Side-chain swaps in a nanobody against an FMN reductase

The target was the NADPH-dependent FMN reductase from Parachlamydiales.

Target sequence: MNSKPLIILGSSRKDGHTAKAIDTITGTSPLPFVDLSSLNMTYFDYDFENRADDFIPLMEKVVEHNPLILATPVYWYTMSAVMKTFLDRWSDLLTFRKDLGKKLKGKDLYLITSFGTSMPKGFEEPFIQTADYMGMHFRGCFYFYSGKDPDLMKENERRVKEFKALLKKNGVLSS

Starting nanobody, numbered sequentially along the chain: EVQLVESGGGLVQAGGSLRLSCVASGITDSGSPMAWYRQPPGNERDWVATINSFGITYADSVKGRFTVSRDNAKNTLYLQMNSLEPEDTATYYCWDNLDLIWGQGTLVTVSS

Folding the sequences together gives this model.
């Protein structure tokens, strides 16, 4: 089974805590990724007047990858605004680009997040339901503590091992 | 088929300067955000700078010392590195955000 993973980073900071969370999983062998904050990608438009922005060219590449790993910080108990904008634009894949939406069926979806205080309740639910609606399989979330409590920082080691084991079990990482 | 090829790396003494180049082939779309990353020996790949339609941003560790520029006619991205420090020793990579590709890297070694 040959995987072709892609990380989709929805953070306003390119060297921030979520990027560090990714680094703990990939180590010295980075995976392909896209930085959503660098794109010209606007809010969902009911009249599709933004169809020429970066979203569609991005999705033409994204559908060539499996699994998809969404990476976002926890902001106000949920995903970042840029990640939410990205997911809202998936409505384009149900309307004028149904051909791309169909290519998401059967793909695995993973989540990487960073949090600085407490674990958010219900954080995964929007991703689970989005995956289900698009015919994808939500496989799990890595929660990376980015705060200063040394006991919570130690728990990252367990979470890294568990998530890497999940990725290896599913053929995403080889060794 | 998009390819990125970095060049211009080498051995330089602290305080010196180098200019790196990233030549893109097969790119028909000049709007893709591009970035420089660097990977110190045995470490993770760190972001250095990004150029996109909104401008250029830099990592705090290189701000004021490194400058990104782009020559669209030659499909080339540049990284001018001044006031180099031993901590800048790394393999430098070019990244194309929409085409989802890395270059092969060019090694910069800064000696004291």
């Amino acid at each position: 089974m040959n995987s072709k993973p892609l990380i989709i980073l929805g953070s306003s900071r390119k060297d921030g805590h979520t990027a560090k969370a990714i680094d703990t999983i990939t180590g010295t062998s980075p995976l392909p990724f896209v930085d959503l904050s660098s794109l010209n990608m606007t809010y969902f438009d009911y009249d599709f007047e933004n169809r020429a922005d970066d979203f569609i060219p991005l999705m033409e590449k994204v559908v060539e990858h499996n699994p998809l790993i969404l990476a976002t910080p926890v902001y106000w108990y949920t995903m970042s605004a840029v990640m939410k904008t990205f997911l809202d634009r998936w409505s384009d894949l149900l309307t004028f680009r149904k051909d791309l939406g169909k290519k998401l069926k059967g793909k695995d979806l993973y989540l990487i997040t960073s949090f600085g205080t407490s674990m958010p309740k219900g954080f995964e639910e929007p991703f689970i339901q989005t995956a289900d609606y698009m015919g994808m399989h939500f496989r799990g979330c890595f929660y990376f503590y980015s705060g200063k409590d040394p006991d919570l920082m130690k728990e990252n080691e367990r979470r890294v091992k568990e998530f890497k084991a999940l990725l290896k079990k599913n053929g995403v990482l080889s060794s | 088929e998009v390819q990125l090829v970095e060049s211009g790396g080498g051995l330089v003494q602290a305080g010196g300067s180098l200019r790196l180049s990233c030549v893109a082939s097969g790119i028909t779309d000049s709007g893709s955000p591009m970035a420089w990353y660097r990977q110190p020996p045995g470490n993770e790949r760190d972001w250095v700078a990004t150029i996109n339609s909104f401008g250029i941003t830099y990592a705090d560790s290189v701000k004021g010392r490194f400058t990104v520029s782009r020559d669209n006619a030659k499909n080339t991205l540049y990284l001018q590195m001044n006031s180099l420090e031993p901590e800048d020793t790394a393999t430098y990579y070019c990244w194309d955000n929409l085409d989802l590709i890395w270059g092969q890297g060019t090694l910069v070694t800064v000696s004291s």

All structures and binding outcomes described here were predicted by computer, and none was measured.

1. The first mutant carried N52->H in the nanobody's CDR2, where the asparagine made a hydrogen bond to the backbone of the target's S38. It was far inferior by the score, and the starting design remained the parent sequence. The mutant could not be placed on the target with confidence, so there were no new contacts to inspect. Histidine can also form hydrogen bonds, but in these surroundings its larger, rigid ring may have been unable to reproduce the asparagine's geometry.

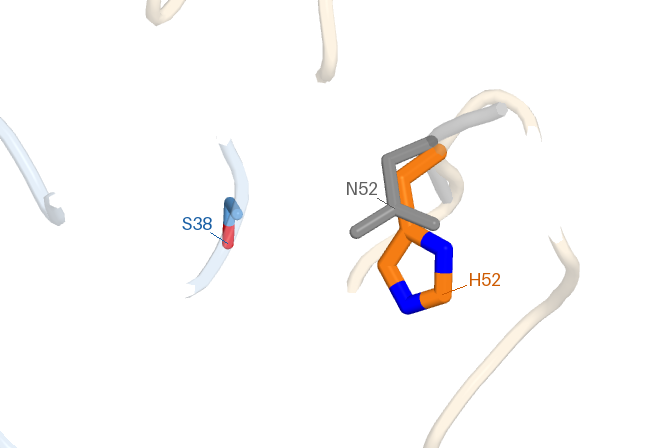
Close-up of N52->H with the old side chain in gray, the new one in orange and the target's S38 in blue. Throughout, dashed lines are the polar contacts of just the one model drawn; only those that persist from model to model count as bonds in the text.

2. Next came D29->N in CDR1 together with S53->G in CDR2. Neither old residue had a steady contact with the target. The pair was expected to help, and this mutant became the parent sequence. N29 just grazed the target's P57 and K61, while G53 stayed out of contact. Removing a charge or freeing the CDR2 backbone may have mattered, but such faint contacts did not explain the gain, and neither swap could be credited alone.

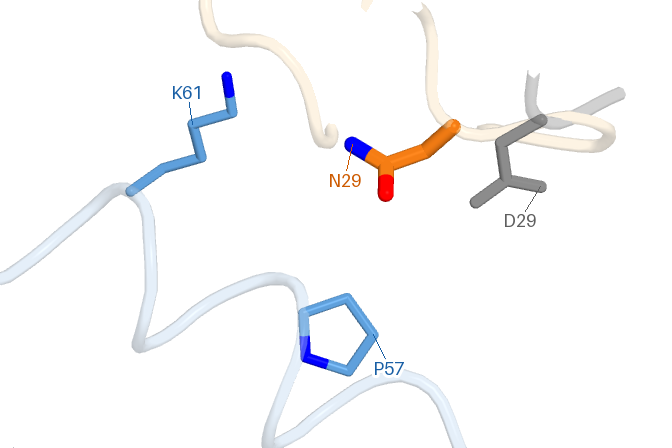
Close-up of D29->N with the target's P57 and K61.

3. This mutant combined P33->M in CDR1 with L98->V in CDR3. The nanobody's P33 rested on the target's S38, and L98 lay against the target's L39, D54 and L58. By the score it was far inferior to the parent sequence, which was kept. No reliable binding pose emerged. Valine is shorter than leucine and may have fallen short of the target's helix, while methionine may have been too long for the space beside S38.

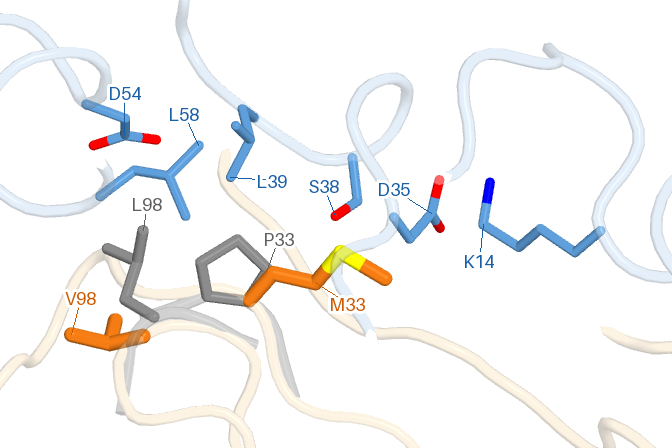
Close-up of L98->V and P33->M with target residues including S38, L39, D54 and L58.

4. With N52->Y, we came back to the CDR2 asparagine and its hydrogen bond to the backbone of the target's S38. The swap was expected to hurt badly and was dropped. The prediction settled on no dependable complex. Tyrosine carries its hydroxyl at the far end of a large ring, so it probably could not supply the same short-range bond in this version of the loop.

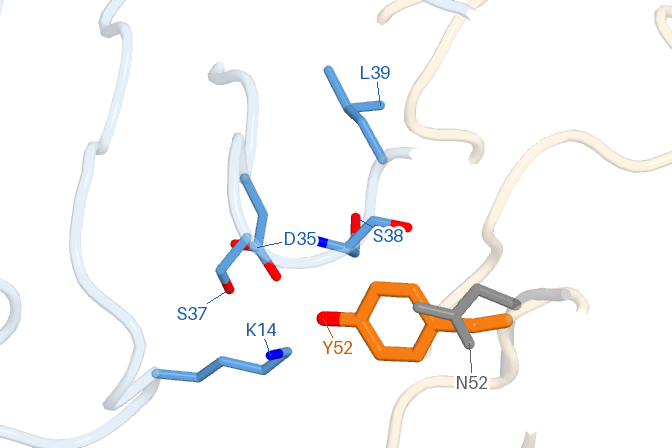
Close-up of N52->Y with target residues including D35, S37, S38 and L39.

5. The swap N52->H was then made on the parent sequence containing N29 and G53. As before, the asparagine it replaced was bonded to the backbone of the target's S38. The mutant came out far inferior by the score and was set aside. Its position on the target was again uncertain, which suggested that a glycine next door was not enough to accommodate the ring.

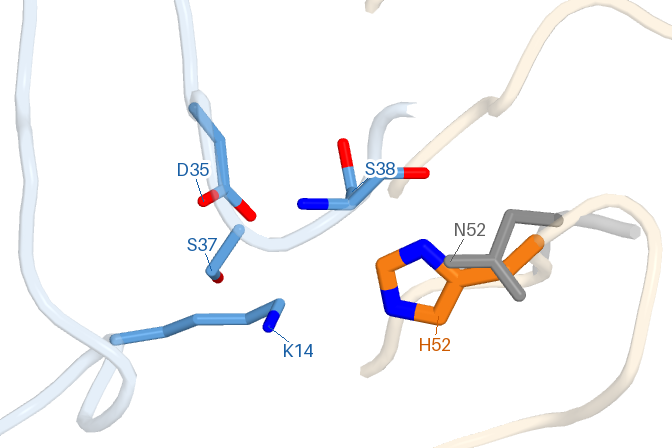
Close-up of N52->H with the target's K14, D35, S37 and S38.

6. Two CDR2 swaps followed, F54->W and A59->S. The nanobody's F54 leaned on the target's N40, and A59 had no lasting contact. Together they were expected to hurt, so the parent sequence stood. W54 touched both L39 and N40 of the target, while S59 remained away from it. The bigger ring reached more of the target without a better result, perhaps because bulk was awkward beside this loop, although the serine could also have been responsible.

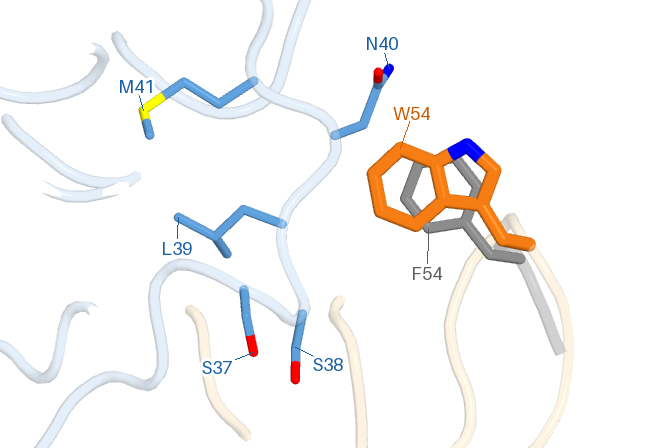
Close-up of F54->W with target residues including S38, L39 and N40.

7. Here T50->G in CDR2 was paired with N97->D in CDR3. T50 sat against the target's K14. N97 lay on the target's D35 and made hydrogen bonds to that residue's backbone and to S38. The mutant was far inferior by the score and was discarded, and it gave no trustworthy pose. Aspartate has nearly the shape of asparagine, but it lacks the amide's donor group and would bring a negative charge up to D35. That was a plausible cause, as was losing the threonine's contact with K14.

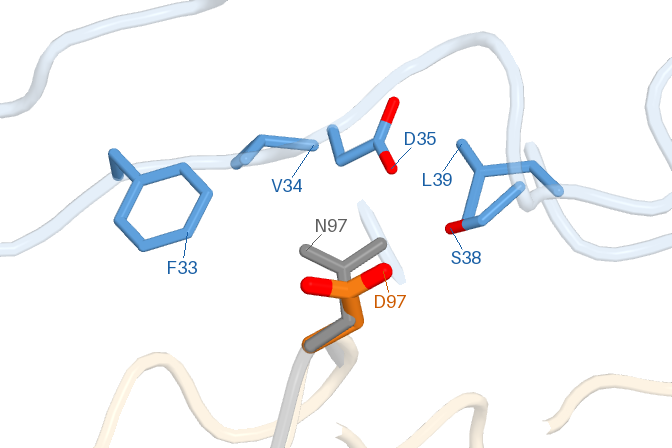
Close-up of N97->D with target residues including V34, D35 and S38.

8. The single swap S30->I changed a CDR1 serine that had no regular contact with the target. It was expected to hurt a great deal, and the parent sequence was retained. The model could not dock this mutant convincingly, and the contacts offered no explanation. One possibility was that a branched, hydrophobic side chain disturbed the shape of CDR1.

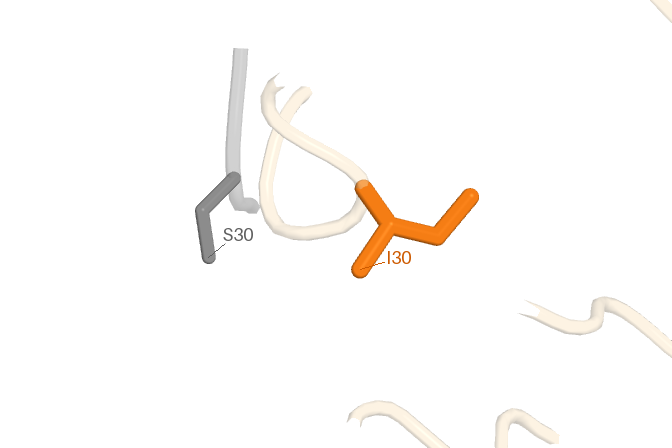
Close-up of S30->I, with no target residue near enough to be drawn.

9. Both swaps in this mutant, N97->G and D99->N, were in CDR3. N97 was hydrogen-bonded to the target's D35 backbone and S38, whereas D99 only brushed the target's K61. The score put the mutant far below the parent sequence, and it went no further. No clear binding mode was found. Glycine removed the amide behind both bonds, which seemed a likelier cause than altering the marginal D99, though the two were not tested separately.

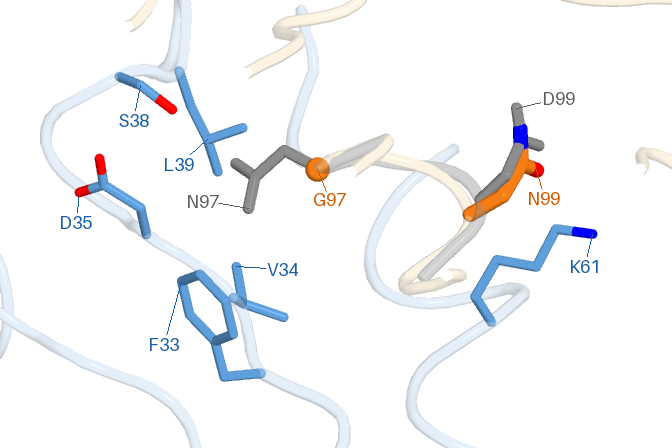
Close-up of N97->G and D99->N with target residues including D35, S38 and K61.

10. Staying in CDR3, we come to W95->V with N97->S. The tryptophan covered the target's P32 and F33 and made a hydrogen bond to the F33 backbone, while N97 engaged D35 and S38. These swaps were expected to hurt severely and were not kept. The modelled complex was unreliable. Valine has neither the broad face of tryptophan nor its ring NH, and serine has less reach than asparagine, so the mutant probably gave up two holds on the same target strand.

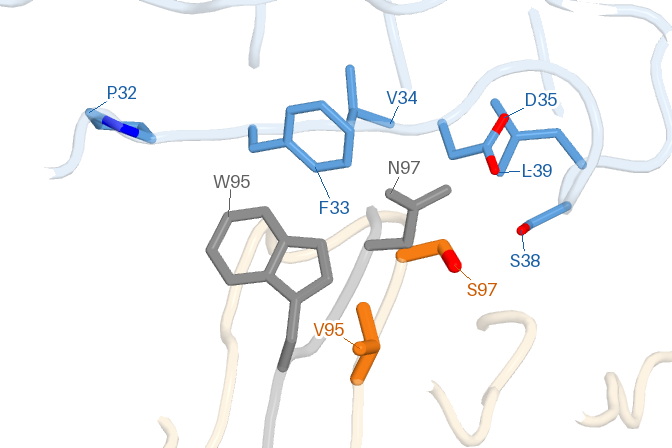
Close-up of N97->S and W95->V with target residues including P32, F33, D35 and S38.

11. The next mutant joined F54->M in CDR2 to L100->K in CDR3. F54 touched the target's N40, and L100 nestled against the target's L6, V34 and K61. It proved far inferior by the score, leaving the parent sequence unchanged. There was no credible pose to examine. Lysine would have put a positive charge on a largely hydrophobic patch and next to another lysine, which made it the more likely culprit, although the methionine's share was unknown.

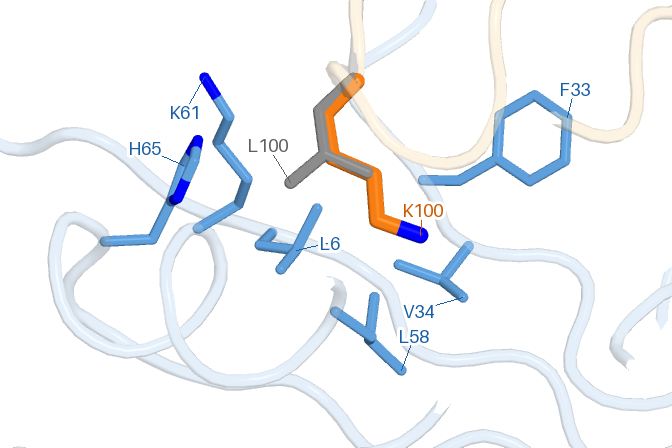
Close-up of L100->K with target residues including L6, V34, L58 and K61.

12. Three swaps came together here: G31->N and P33->A in CDR1, and L100->I in CDR3. G31 had no steady contact, P33 rested on the target's S38, and L100 met the target's L6, V34 and K61. The mutant was superior by the score, and all three swaps entered the parent sequence. N31 stayed clear of the target, A33 still met S38, and I100 kept the leucine's partners while adding H65. Elsewhere, the nanobody's N52 lost its bond to the S38 backbone, F54 left N40, and W95 left P32. Isoleucine may have fitted the hydrophobic patch better, but with three swaps and several shifted contacts, the gain could not be assigned to it.

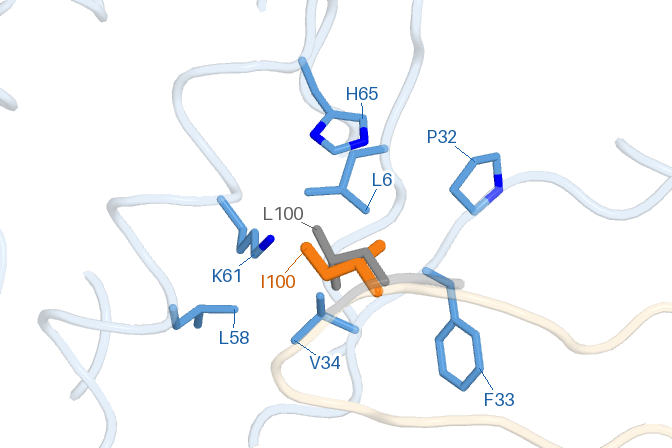
Close-up of L100->I with target residues including L6, V34, K61 and H65.

13. This mutant had W95->Y, L98->T and I100->V, all in CDR3. W95 lay on the target's F33 and bonded to its backbone, L98 touched D54 and L58, and I100 contacted L6, V34, K61 and H65. The combination was expected to hurt greatly and was rejected. The nanobody no longer had a well-defined position on the target. Each replacement was smaller than the original, and threonine was also more polar, so the loop may have lost too much hydrophobic packing at once.

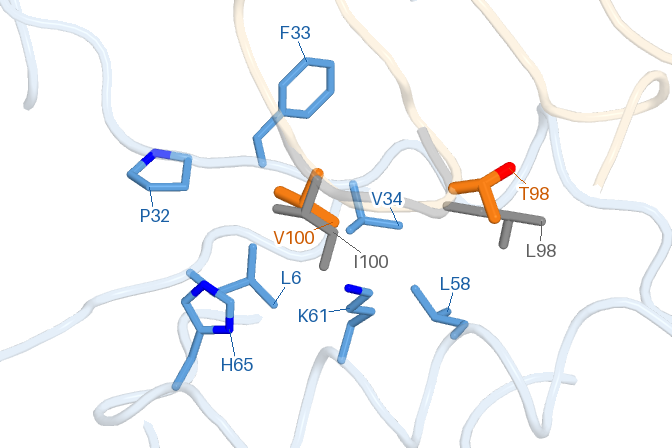
Close-up of I100->V and L98->T with target residues including L6, V34, L58 and H65.

14. Next, A33->P restored the CDR1 proline, alongside N97->L and D99->R in CDR3. A33 touched the target's S38, N97 lay on D35 and bonded to its backbone, and D99 skimmed K61. The result was far inferior by the score, and the parent sequence stayed. P33 and L97 now both rested on the target's L39, and R99 only skimmed K61. The nanobody's N52 regained its bond to S38, F54 returned to N40, and D46 was no longer close to the like charge of the target's D23. Those apparent gains may have been outweighed by losing the D35 backbone bond, which a leucine side chain cannot make, or by bringing arginine near K61.

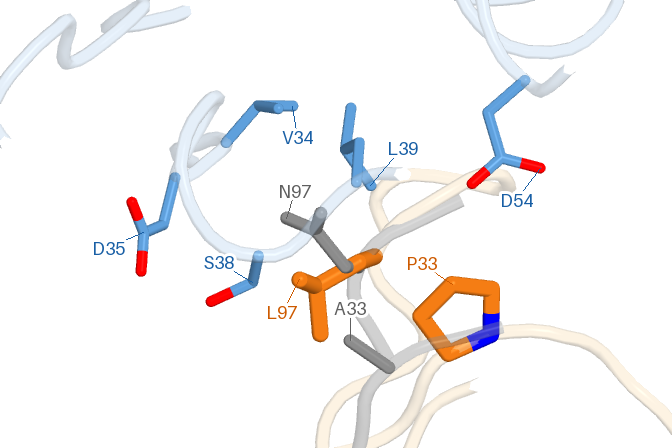
Close-up of N97->L and A33->P with target residues including D35, S38 and L39.

15. The swap F54->G removed the nanobody's CDR2 phenylalanine, which by now had no steady contact with the target. It was expected to help a great deal, and the mutant became the parent sequence. G54 made no steady contact either, so the contacts did not account for the gain. Because this swap was made alone, however, it could take the credit. Shedding an idle ring and placing a second glycine beside G53 may have let the loop turn more comfortably.

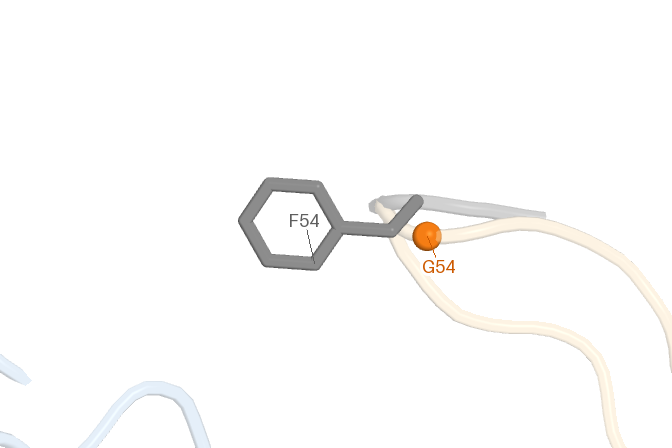
Close-up of F54->G, with no target residue near enough to be drawn.

16. With L98->H, the change fell on the CDR3 leucine that lay against D54 and L58 in a helix of the target. By the score this mutant was far inferior, and the leucine was kept. No convincing complex was predicted. A flat, polar ring was probably a poor substitute for leucine against L58, even with an aspartate nearby as a possible partner. This swap showed on its own that position 98 was sensitive, in line with the earlier mutants containing valine or threonine there.

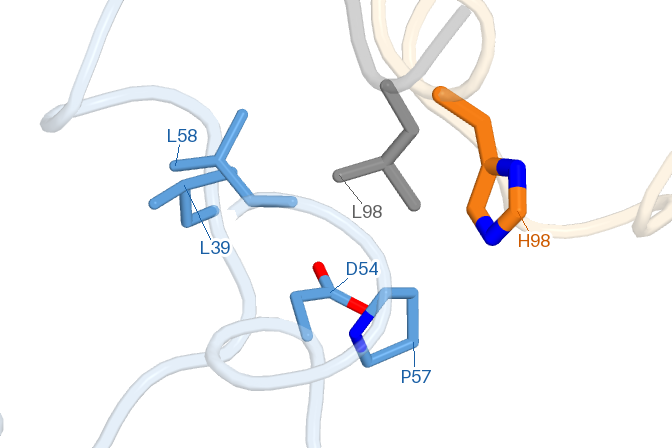
Close-up of L98->H with the target's L39, D54, P57 and L58.

17. This mutant paired N52->H in CDR2 with D99->G in CDR3. In the current parent sequence, N52 made only glancing contact with the target's S38, and D99 did the same with K61. The mutant was superior by the score, and both swaps were carried forward. H52 settled against the target's S38 and L39 and made a hydrogen bond to N40. G99 had no steady contact, while the nanobody's N97 gained a bond to the S38 backbone. Why might histidine fit here, after being expected to hurt twice? The asparagine no longer had a bond to lose, and the smaller A33 and G54 may have made room for a ring. The glycine at 99 could also have contributed by loosening CDR3.

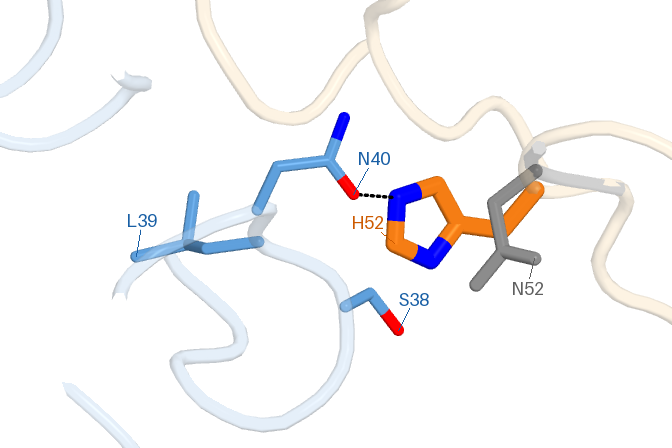
Close-up of N52->H with the target's S38, L39 and N40.

18. Here T57->P in CDR2 came with W95->S and N97->Y in CDR3. T57 lightly touched the target's K14. W95 spread over the target's F33, V34 and D35 and bonded to the F33 backbone, while N97 bonded to the backbones of D35 and S38. The swaps were expected to hurt heavily, and none was adopted. The pose could not be established. Replacing both CDR3 residues probably dismantled their backbone bonds, and proline may also have strained CDR2.

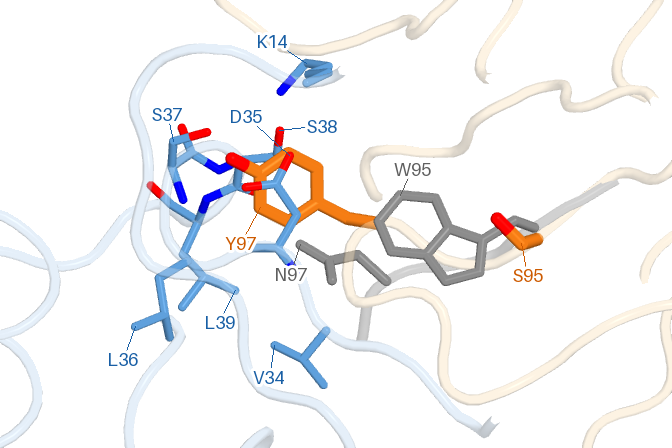
Close-up of N97->Y and W95->S with target residues including K14, V34, D35 and S38.

The best design overall was mutant 17, which was far superior to the start by the score and had a confidently predicted interface. It carried D29->N, G31->N, P33->A, N52->H, S53->G, F54->G, D99->G and L100->I.

Final sequence: EVQLVESGGGLVQAGGSLRLSCVASGITNSNSAMAWYRQPPGNERDWVATIHGGGITYADSVKGRFTVSRDNAKNTLYLQMNSLEPEDTATYYCWDNLGIIWGQGTLVTVSS

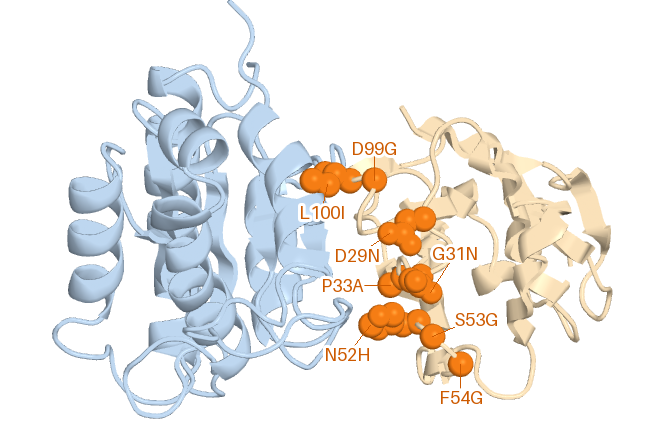
The final complex, with the target in pale blue, the nanobody in pale orange and the side chains that differ from the start as orange spheres.

So what did this target want from a binder? The predictions favored a CDR3 that combined backbone hydrogen bonds with hydrophobic packing. Tryptophan at 95 covered the target's F33 to D35 strand and bonded to F33, and a neutral asparagine at 97 bonded to D35 and S38. Every mutant that replaced either was far inferior by the score, though each also carried other swaps. Leucine at 98 met the target's D54 and L58, and isoleucine at 100 filled the patch formed by L6, P32, V34, L58, K61, V62 and H65.

Beside the target's S38 to N40 loop, the predictions favored small residues at nanobody positions 33, 53 and 54. Histidine at 52 was favored only in that setting, with glycine at 99. The nanobody's T50 and framework W47 met the target's K14. Other framework contacts went untested: E1 formed a salt bridge with the target's K61, Q39 and W102 bonded to the backbones of T28 and L31, and E44 and R45 lay on G27 and P30. The nanobody's D46 remained near the like charge of the target's D23.

The predictions argued against shrinking the side chains at 95, 98 and 100 or making them more polar, against losing the amide at 97, and against a bulky ring at 54 or isoleucine at 30. They also favored judging each swap in its current surroundings, since positions out of contact with the target could change the outcome greatly.